Interviewer: The target is a ParE-like toxin domain from a bacterial type II toxin-antitoxin system. Its sequence is: MIWAPVVTPLFHRRKKKASRSLQEAIDAAVRMILADPLIGTPKVGVLKGVRVFKFTHQELEYLVAYRLEIQKRLIRLLAVGPHENFYRDLQRRTTAG

The starting antibody Fv, numbered sequentially along each chain, is: VH: EVQLVESGGGLVQPGGSLRLSCAASGFTLSDYFMSWVRQAPGKGLEWVSVILDDGNSQYADSVKGRFTISRHNSKNTLYLQMNSLRAEDTAVYYCARPGAPSNVWGQGTTVTVSS VL: DIVMTQSPSFLSASVGDRVTITCRASQGYKYMPVAWYQQKPGKAPKLLIYANSNLYSGVPSRFSGSGSGTEFTLTISSLQPEDFATYYCQQSSYSSPPTFGQGTKLEIK

Computed backbone of the complex, before any changes:
Amino acid sequence: MIWAPVVTPLFHRRKKKASRSLQEAIDAAVRMILADPLIGTPKVGVLKGVRVFKFTHQELEYLVAYRLEIQKRLIRLLAVGPHENFYRDLQRRTTAG
Amino acid sequence: EVQLVESGGGLVQPGGSLRLSCAASGFTLSDYFMSWVRQAPGKGLEWVSVILDDGNSQYADSVKGRFTISRHNSKNTLYLQMNSLRAEDTAVYYCARPGAPSNVWGQGTTVTVSS
Amino acid sequence: DIVMTQSPSFLSASVGDRVTITCRASQGYKYMPVAWYQQKPGKAPKLLIYANSNLYSGVPSRFSGSGSGTEFTLTISSLQPEDFATYYCQQSSYSSPPTFGQGTKLEIK
């Protein structure tokens, strides 16, 4: 399985704001996604085509949203952040373009 | 119970063709990425090909243009069509559902390419 | 292609020993996922560790993995008789076929 990660500006910004330890946990989560691109839960409706992977860091739940772009062999990393309001924020950005 | 069973291996002359089958049970094969991995006698593991859940495929450079991975969804079976076989294709061929948390391998089928 | 080189190629150890097997990539990437497999003679490989450090379901806790960049390790904290096998690392980087290391044969005294 050969997939290139593409880091979106939103994902980059959210990761850069995180502590060093959370950045390392996010990197580990990305490696899990690249090792098994189907690991994230597929979403429906306006988020169709988006998958979300959940991980725990220091007793808090975090989410990584990503898309498989199969023809380009890409995993597009869309967002990362705590579970609270994650989906509402992701839906707004997806529809706004 | 999740299971993969390979078949179709055998002895074939150089330049010949062979089609391997991998019957899947306990899961819907087309929901997953599926791969072929081979192991030459006394050697390590070599990835051969993958078919993605949408049907797109990728190949190792050593087999591009000669091998075709495919599946038949109603039979829940994965295939590897091997054409223009060479001596270096001699190996045990495994089918696998790669990744985690559910990594599944068959027991392998042996292909021998010899004159 | 990314070449994965394992060391040692052969290892003999006693039950109860701590064993470490190293895998070096010829080229490293920040997000390169590395897996470790165990293979016994005549059997298919079994996944032990995926995405560098995650223990696969049903694998004993004495197995662990670590590493990033170009160097990755598999550790068995207290070797058991059933751990006699050949071990392979595998990388899944974007720019290479998912290549395996050459293997490490572990013999139990």

What is the site like?

Designer: It spans helices, strands and loops near the target's N-terminus, plus a later stretch, mixing hydrophobic and charged side chains. All structures and binding effects here are model predictions, so experiments could disagree.

Interviewer: Consider the first trial, heavy-chain N56D in CDR-H2 with light-chain Y31H in CDR-L1. Does it raise, lower or preserve binding?

Designer: The starting template has no reliable pose, so neither old residue has known partners. The pair lowers predicted binding. The variant doesn't dock convincingly either, leaving no contacts to explain why.

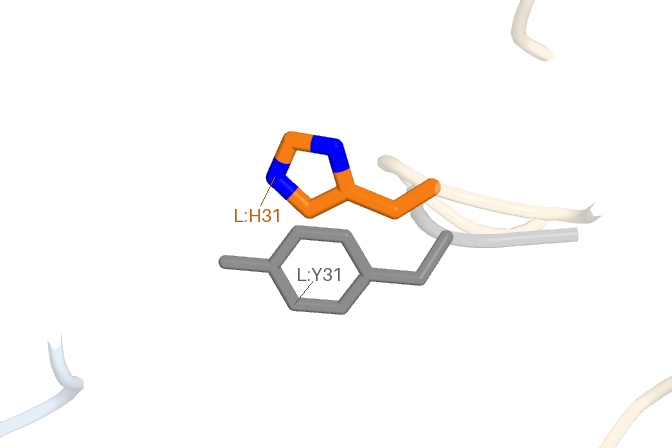
Light-chain Y31H has no target residue close enough to draw; close-ups show old side chains in gray, new ones in orange and target residues in blue. The close-ups each come from a single predicted structure, whose polar contacts are dashed; the text counts only contacts that most of the models share.

Interviewer: Can I order heavy-chain F33M, Q58Y and P98W with light-chain Y31K without worrying about losing binding?

Designer: These positions, spread over four loops, also lack assignable contacts. No, predicted binding drops. Two aromatic rings go and two arrive, but the placement remains uncertain.

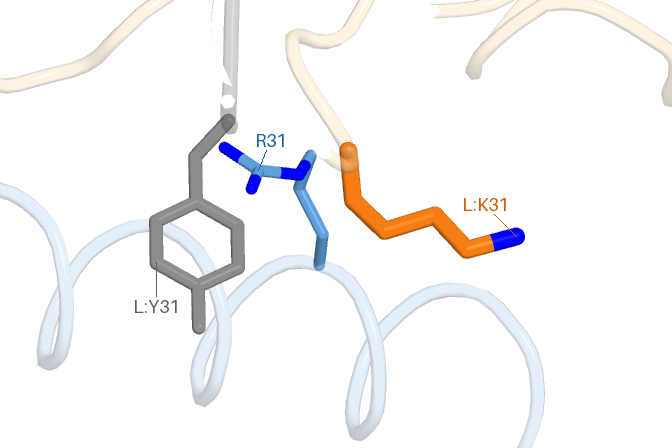
Light-chain Y31K is shown with target R31.

Interviewer: Does heavy-chain Q58D with light-chain K30Y represent an improvement?

Designer: Neither old residue has a known partner. No, it is a predicted regression. The pair makes the binder more negative, but without a credible pose I can't blame charge.

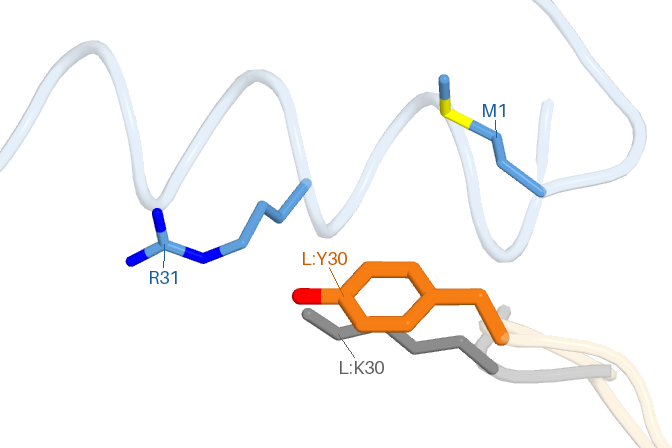
Light-chain K30Y is shown with target M1 and R31.

Interviewer: Is binding diminished with light-chain A51G and N54D?

Designer: Both sit in CDR-L2, their partners unknown. Yes, diminished in the model. Glycine adds flexibility and aspartate adds charge, but no dependable pose reveals whether either matters.

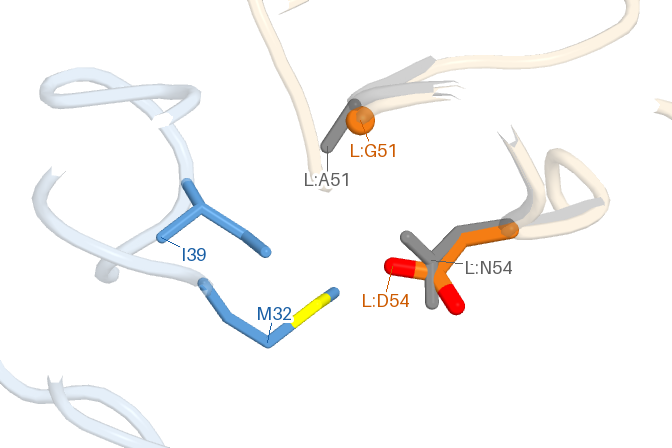
Light-chain A51G and N54D are shown with target M32 and I39.

Interviewer: I'd welcome your opinion on whether heavy-chain F33S alone pushes affinity up or down.

Designer: This CDR-H1 phenylalanine has no established contacts. Predicted affinity goes down, with docking still unresolved. Serine may offer too little hydrophobic surface.

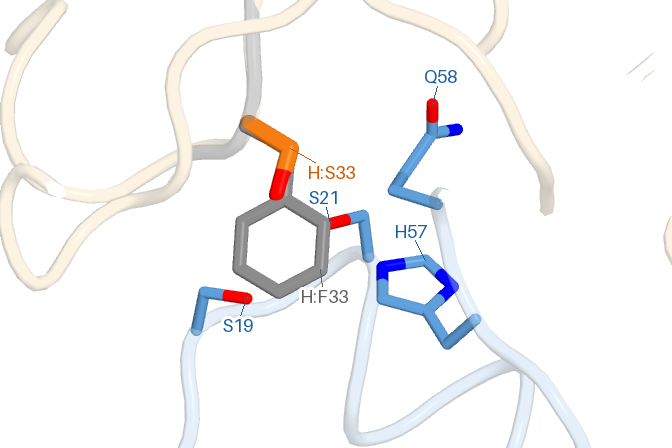
Heavy-chain F33S is shown with target S19, S21, H57 and Q58.

Interviewer: Is light-chain K30L predicted to be the better binder?

Designer: The CDR-L1 lysine has no defined partner. Yes, predicted better, and this becomes the template. A credible pose appears, with the leucine's backbone hydrogen-bonding to target R31. Any residue has that backbone, so the gain may come from removing a positive charge near target K15 and R31, or from leucine's fit.

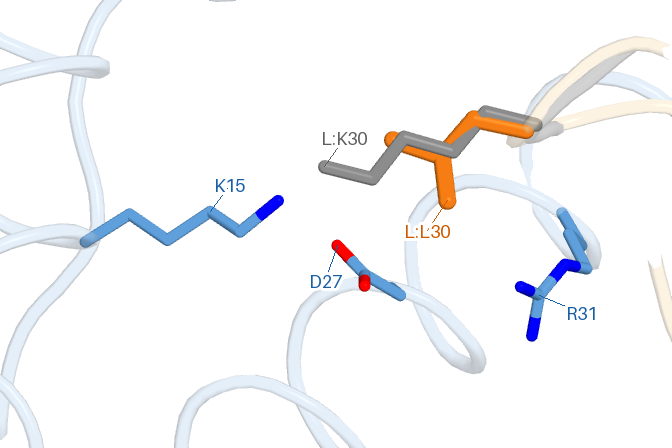
Light-chain K30L is shown with target K15, D27 and R31.

Interviewer: Consider heavy-chain V50I with light-chain A51R, S92G and S96V. What happens to binding?

Designer: Heavy-chain V50 rests on target M1, and light-chain A51 on target R31 and M32. The CDR-L3 serines graze target M1 and I2, respectively. Predicted binding falls sharply, and the pose dissolves. Arginine could crowd and repel target R31, though no substitution is isolated.

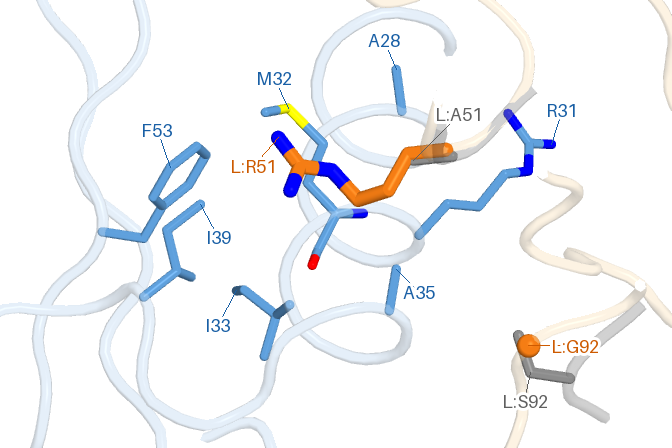
Light-chain A51R and S92G are shown with target residues including R31, M32 and A35.

Interviewer: Can I safely order light-chain N54E, S92N, Y94D and S96A?

Designer: N54 lies against target M32, the serines make those same light touches, and Y94 covers target I2, W3, A4 and P5. No, binding is expected to drop, and no reliable pose remains. Putting a small, charged aspartate over that nonpolar stretch is a plausible cause.

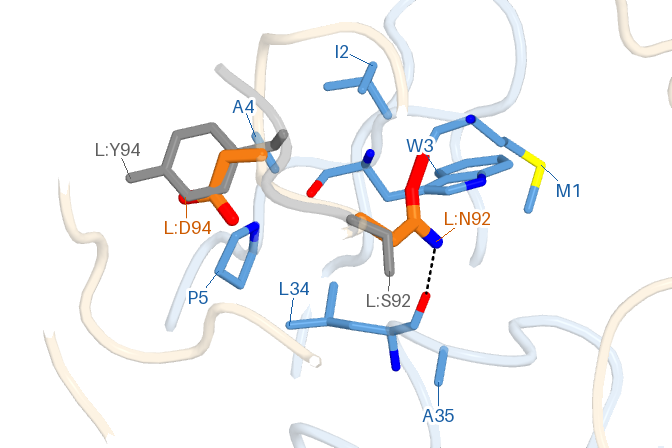
Light-chain Y94D and S92N are shown with target residues including I2, W3, A4 and P5.

Interviewer: Do heavy-chain L52E and A100N with light-chain N54Y and S93Y improve things?

Designer: Heavy-chain L52 and A100 brush target M1 and D36, respectively. Light-chain N54 meets target M32, and S93 skims target I2. No, this is a large predicted regression, with docking lost. The new charge or added bulk may not fit, but I can't separate them.

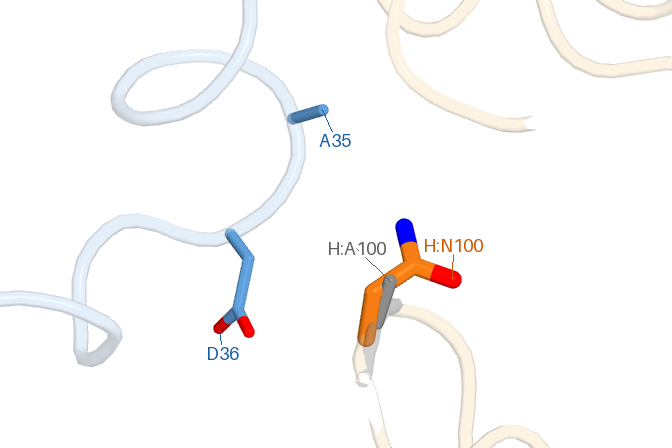
Heavy-chain A100N is shown with target A35 and D36.

Interviewer: Is binding diminished with heavy-chain D53L, N56S, S57A and S102N?

Designer: The first three are in CDR-H2, the last in CDR-H3, and none touches the target consistently. No, predicted binding is greatly enhanced, and all four enter the template. Heavy-chain L53 and L52 now pack against target I70. Heavy-chain S56 hydrogen-bonds to target R73, A57 grazes that arginine, and N102 stays out of contact. Light-chain L30 also gains target D27. Leucine probably suits an isoleucine neighbour better than aspartate does, but the credit belongs to the group.

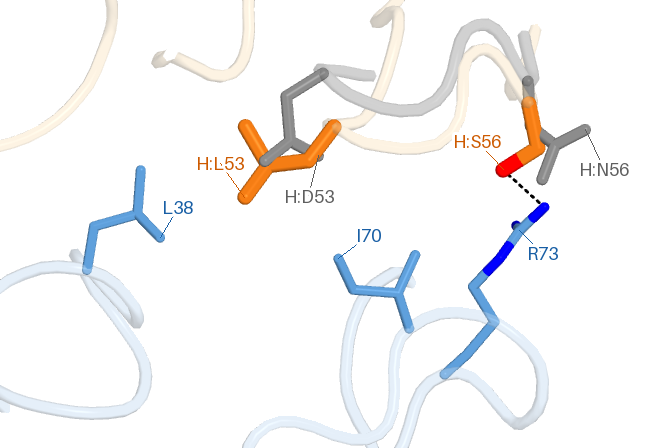
Heavy-chain D53L and N56S are shown with target L38, I70 and R73.

Interviewer: Do heavy-chain F33I, L52V and G99Y with light-chain S95I push affinity up or down?

Designer: Heavy-chain F33 sits against target W3, P37 and L38, L52 against target I70 and R73, and G99 just reaches target A35 and D36. Light-chain S95 has no steady partner. Predicted affinity goes far down. Heavy-chain I33 keeps only target W3, and V52 shifts to target M1. Light-chain I95 adds nothing, and P33 loses target R31. Heavy-chain Y99 gains packing on target A35 through P37, which apparently can't offset the reach lost with two smaller side chains.

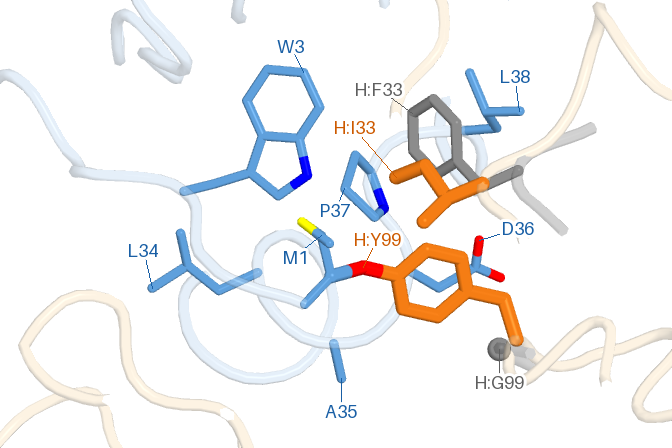
Heavy-chain F33I and G99Y are shown with target residues including W3, D36, P37 and L38.

Interviewer: Is the variant with heavy-chain L53E and G99V plus light-chain Y31L and S96H predicted to be better?

Designer: Heavy-chain L53 contacts target I70, while G99 grazes target A35 and D36. Light-chain S96 is free, and Y31 packs against target P5, D27, V30 and L34, hydrogen-bonding to K15 and D27. No, predicted worse. Light-chain L31 meets target D27, V30 and R31, but its side chain cannot hydrogen-bond. Heavy-chain E53 trades target I70 for L38, and neighbouring L52 and S56 release target R73. These losses probably outweigh heavy-chain V99 packing on target D36 and light-chain H96 brushing target I2.

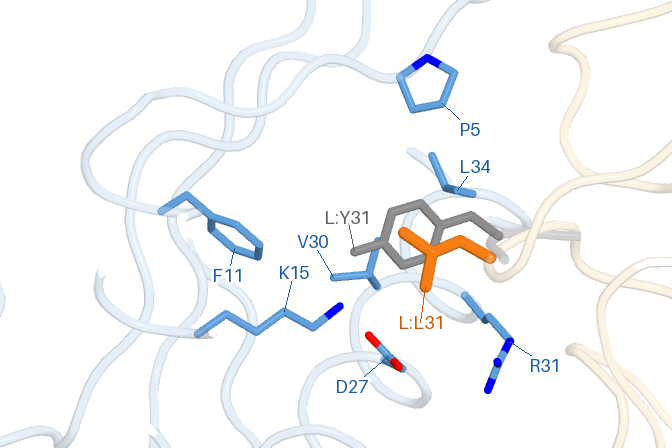
Light-chain Y31L is shown with target residues including P5, K15, D27, V30 and L34.

Interviewer: Consider light-chain M32L and Y56Q. Do they raise, lower or preserve binding?

Designer: Light-chain M32 only skims target R31, and Y56, in CDR-L2, has no lasting contact. They raise predicted binding and join the template. The new residues behave like the old. Heavy-chain V50 gains target M1, while light-chain Y31 loses its hydrogen bond to target D27 and N54 leaves target M32. The contacts don't explain this gain.

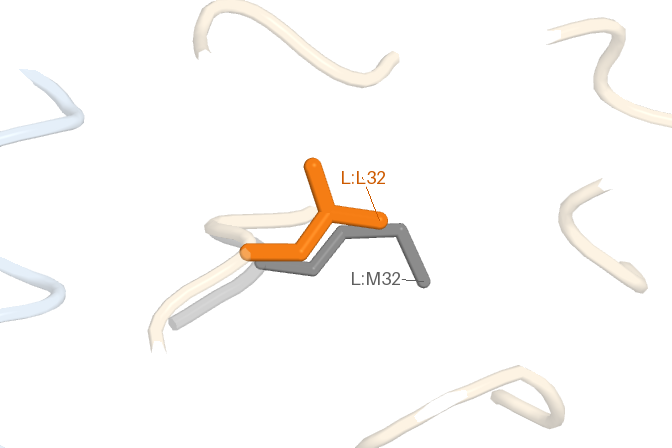
Light-chain M32L is shown with no target residue close enough to draw.

Interviewer: Can I order light-chain P98Q without losing binding?

Designer: This CDR-L3 proline leans on target M1. Yes, predicted binding holds about steady, and the template keeps proline. Glutamine finds no partner, and heavy-chain F33 and V50 also release target M1, suggesting that this terminal methionine contributes little.

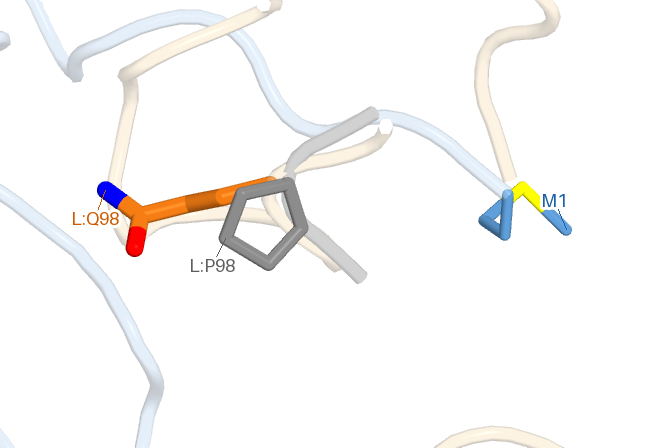
Light-chain P98Q is shown with target M1.

Interviewer: Does heavy-chain D54A with light-chain S95T represent an improvement?

Designer: Heavy-chain D54 packs against target I70, and light-chain S95 brushes target I2. No, the model gives a large regression and no trustworthy pose. Aspartate may shape the CDR-H2 turn or complement the basic surface near target R73, but the threonine could also be responsible.

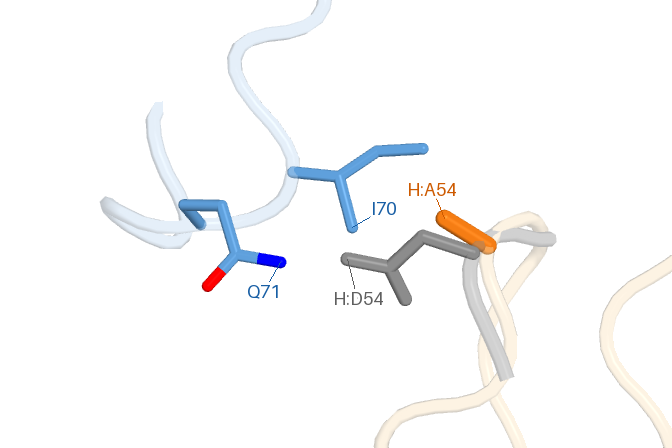
Heavy-chain D54A is shown with target I70 and Q71.

Interviewer: Is binding diminished with light-chain Y31H and Y94N?

Designer: Y31 covers target P5, D27, V30 and L34 and hydrogen-bonds to K15, while Y94 covers target A4, P5 and L34. Yes, severely diminished in the prediction, and the pose is lost. Smaller, more polar residues probably can't cover the hydrophobic patch these rings share.

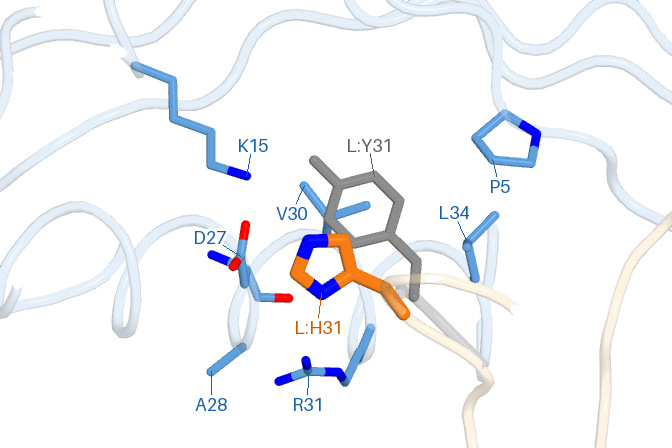
Light-chain Y31H is shown with target residues including P5, K15, V30 and L34.

Interviewer: Would you say heavy-chain A57L with light-chain L30K pushes affinity up or down?

Designer: Heavy-chain A57 grazes target R73. Light-chain L30 rests on target D27, its backbone bonded to target R31. Down, by prediction. Both replacements lose contact and the pose shifts. Light-chain Y29, Y31 and S93 find new contacts with target I2, R31 and W3, respectively, but heavy-chain F33 loses target M1 and P37. This fits the earlier preference for leucine over lysine, though A57L may contribute.

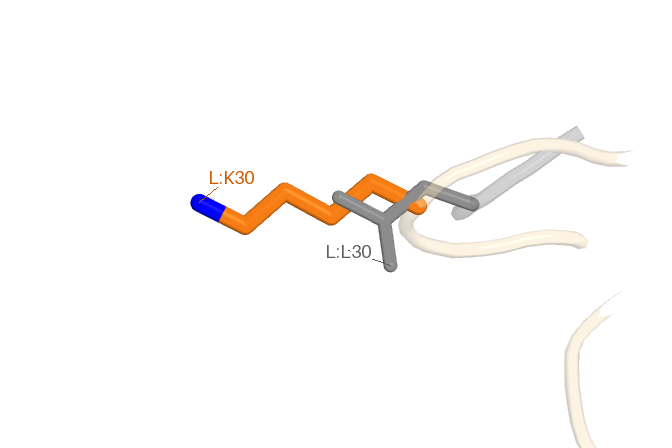
Light-chain L30K is shown with no target residue close enough to draw.

Interviewer: Which design is best overall?

Designer: The one carrying heavy-chain D53L, N56S, S57A and S102N with light-chain K30L, M32L and Y56Q. It is predicted to bind far better than the start, with moderate confidence in its interface. Its sequence is: VH: EVQLVESGGGLVQPGGSLRLSCAASGFTLSDYFMSWVRQAPGKGLEWVSVILLDGSAQYADSVKGRFTISRHNSKNTLYLQMNSLRAEDTAVYYCARPGAPNNVWGQGTTVTVSS VL: DIVMTQSPSFLSASVGDRVTITCRASQGYLYLPVAWYQQKPGKAPKLLIYANSNLQSGVPSRFSGSGSGTEFTLTISSLQPEDFATYYCQQSSYSSPPTFGQGTKLEIK

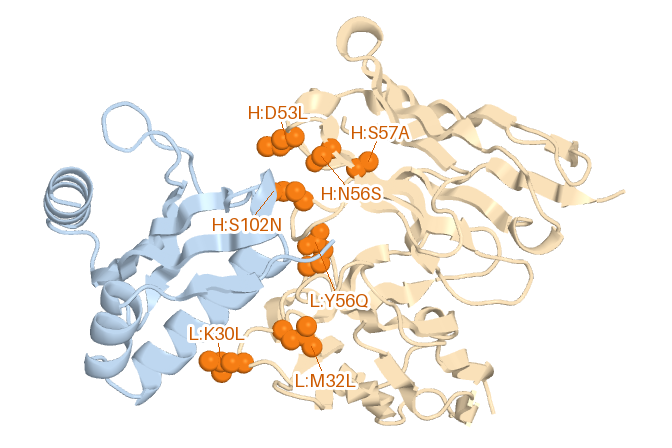
The final complex shows the target in pale blue, the binder in pale orange and side chains differing from the start as orange spheres.

Interviewer: What does this target want from a binder?

Designer: The predictions favor broad hydrophobic cover with a few hydrogen bonds. On the light chain, that means tyrosines at 31 and 94 over target P5 and L34, with the first also bonding to target K15. It also means leucine at 30 beside target D27, and compact P33 and A51 against target R31.

On the heavy chain, they favor phenylalanine at 33 against target W3, P37 and L38. Around target I70 and R73, they favor leucines at 52 and 53, aspartate at 54 and small residues at 56 and 57. Contact with target M1 looks dispensable.

They disfavor shrinking those aromatics, placing positive charge near target R31, and putting acids in place of the CDR-H2 leucines. Most of these preferences are inferred from grouped substitutions, so the lone changes, light-chain K30L and P98Q and heavy-chain F33S, give the most direct evidence.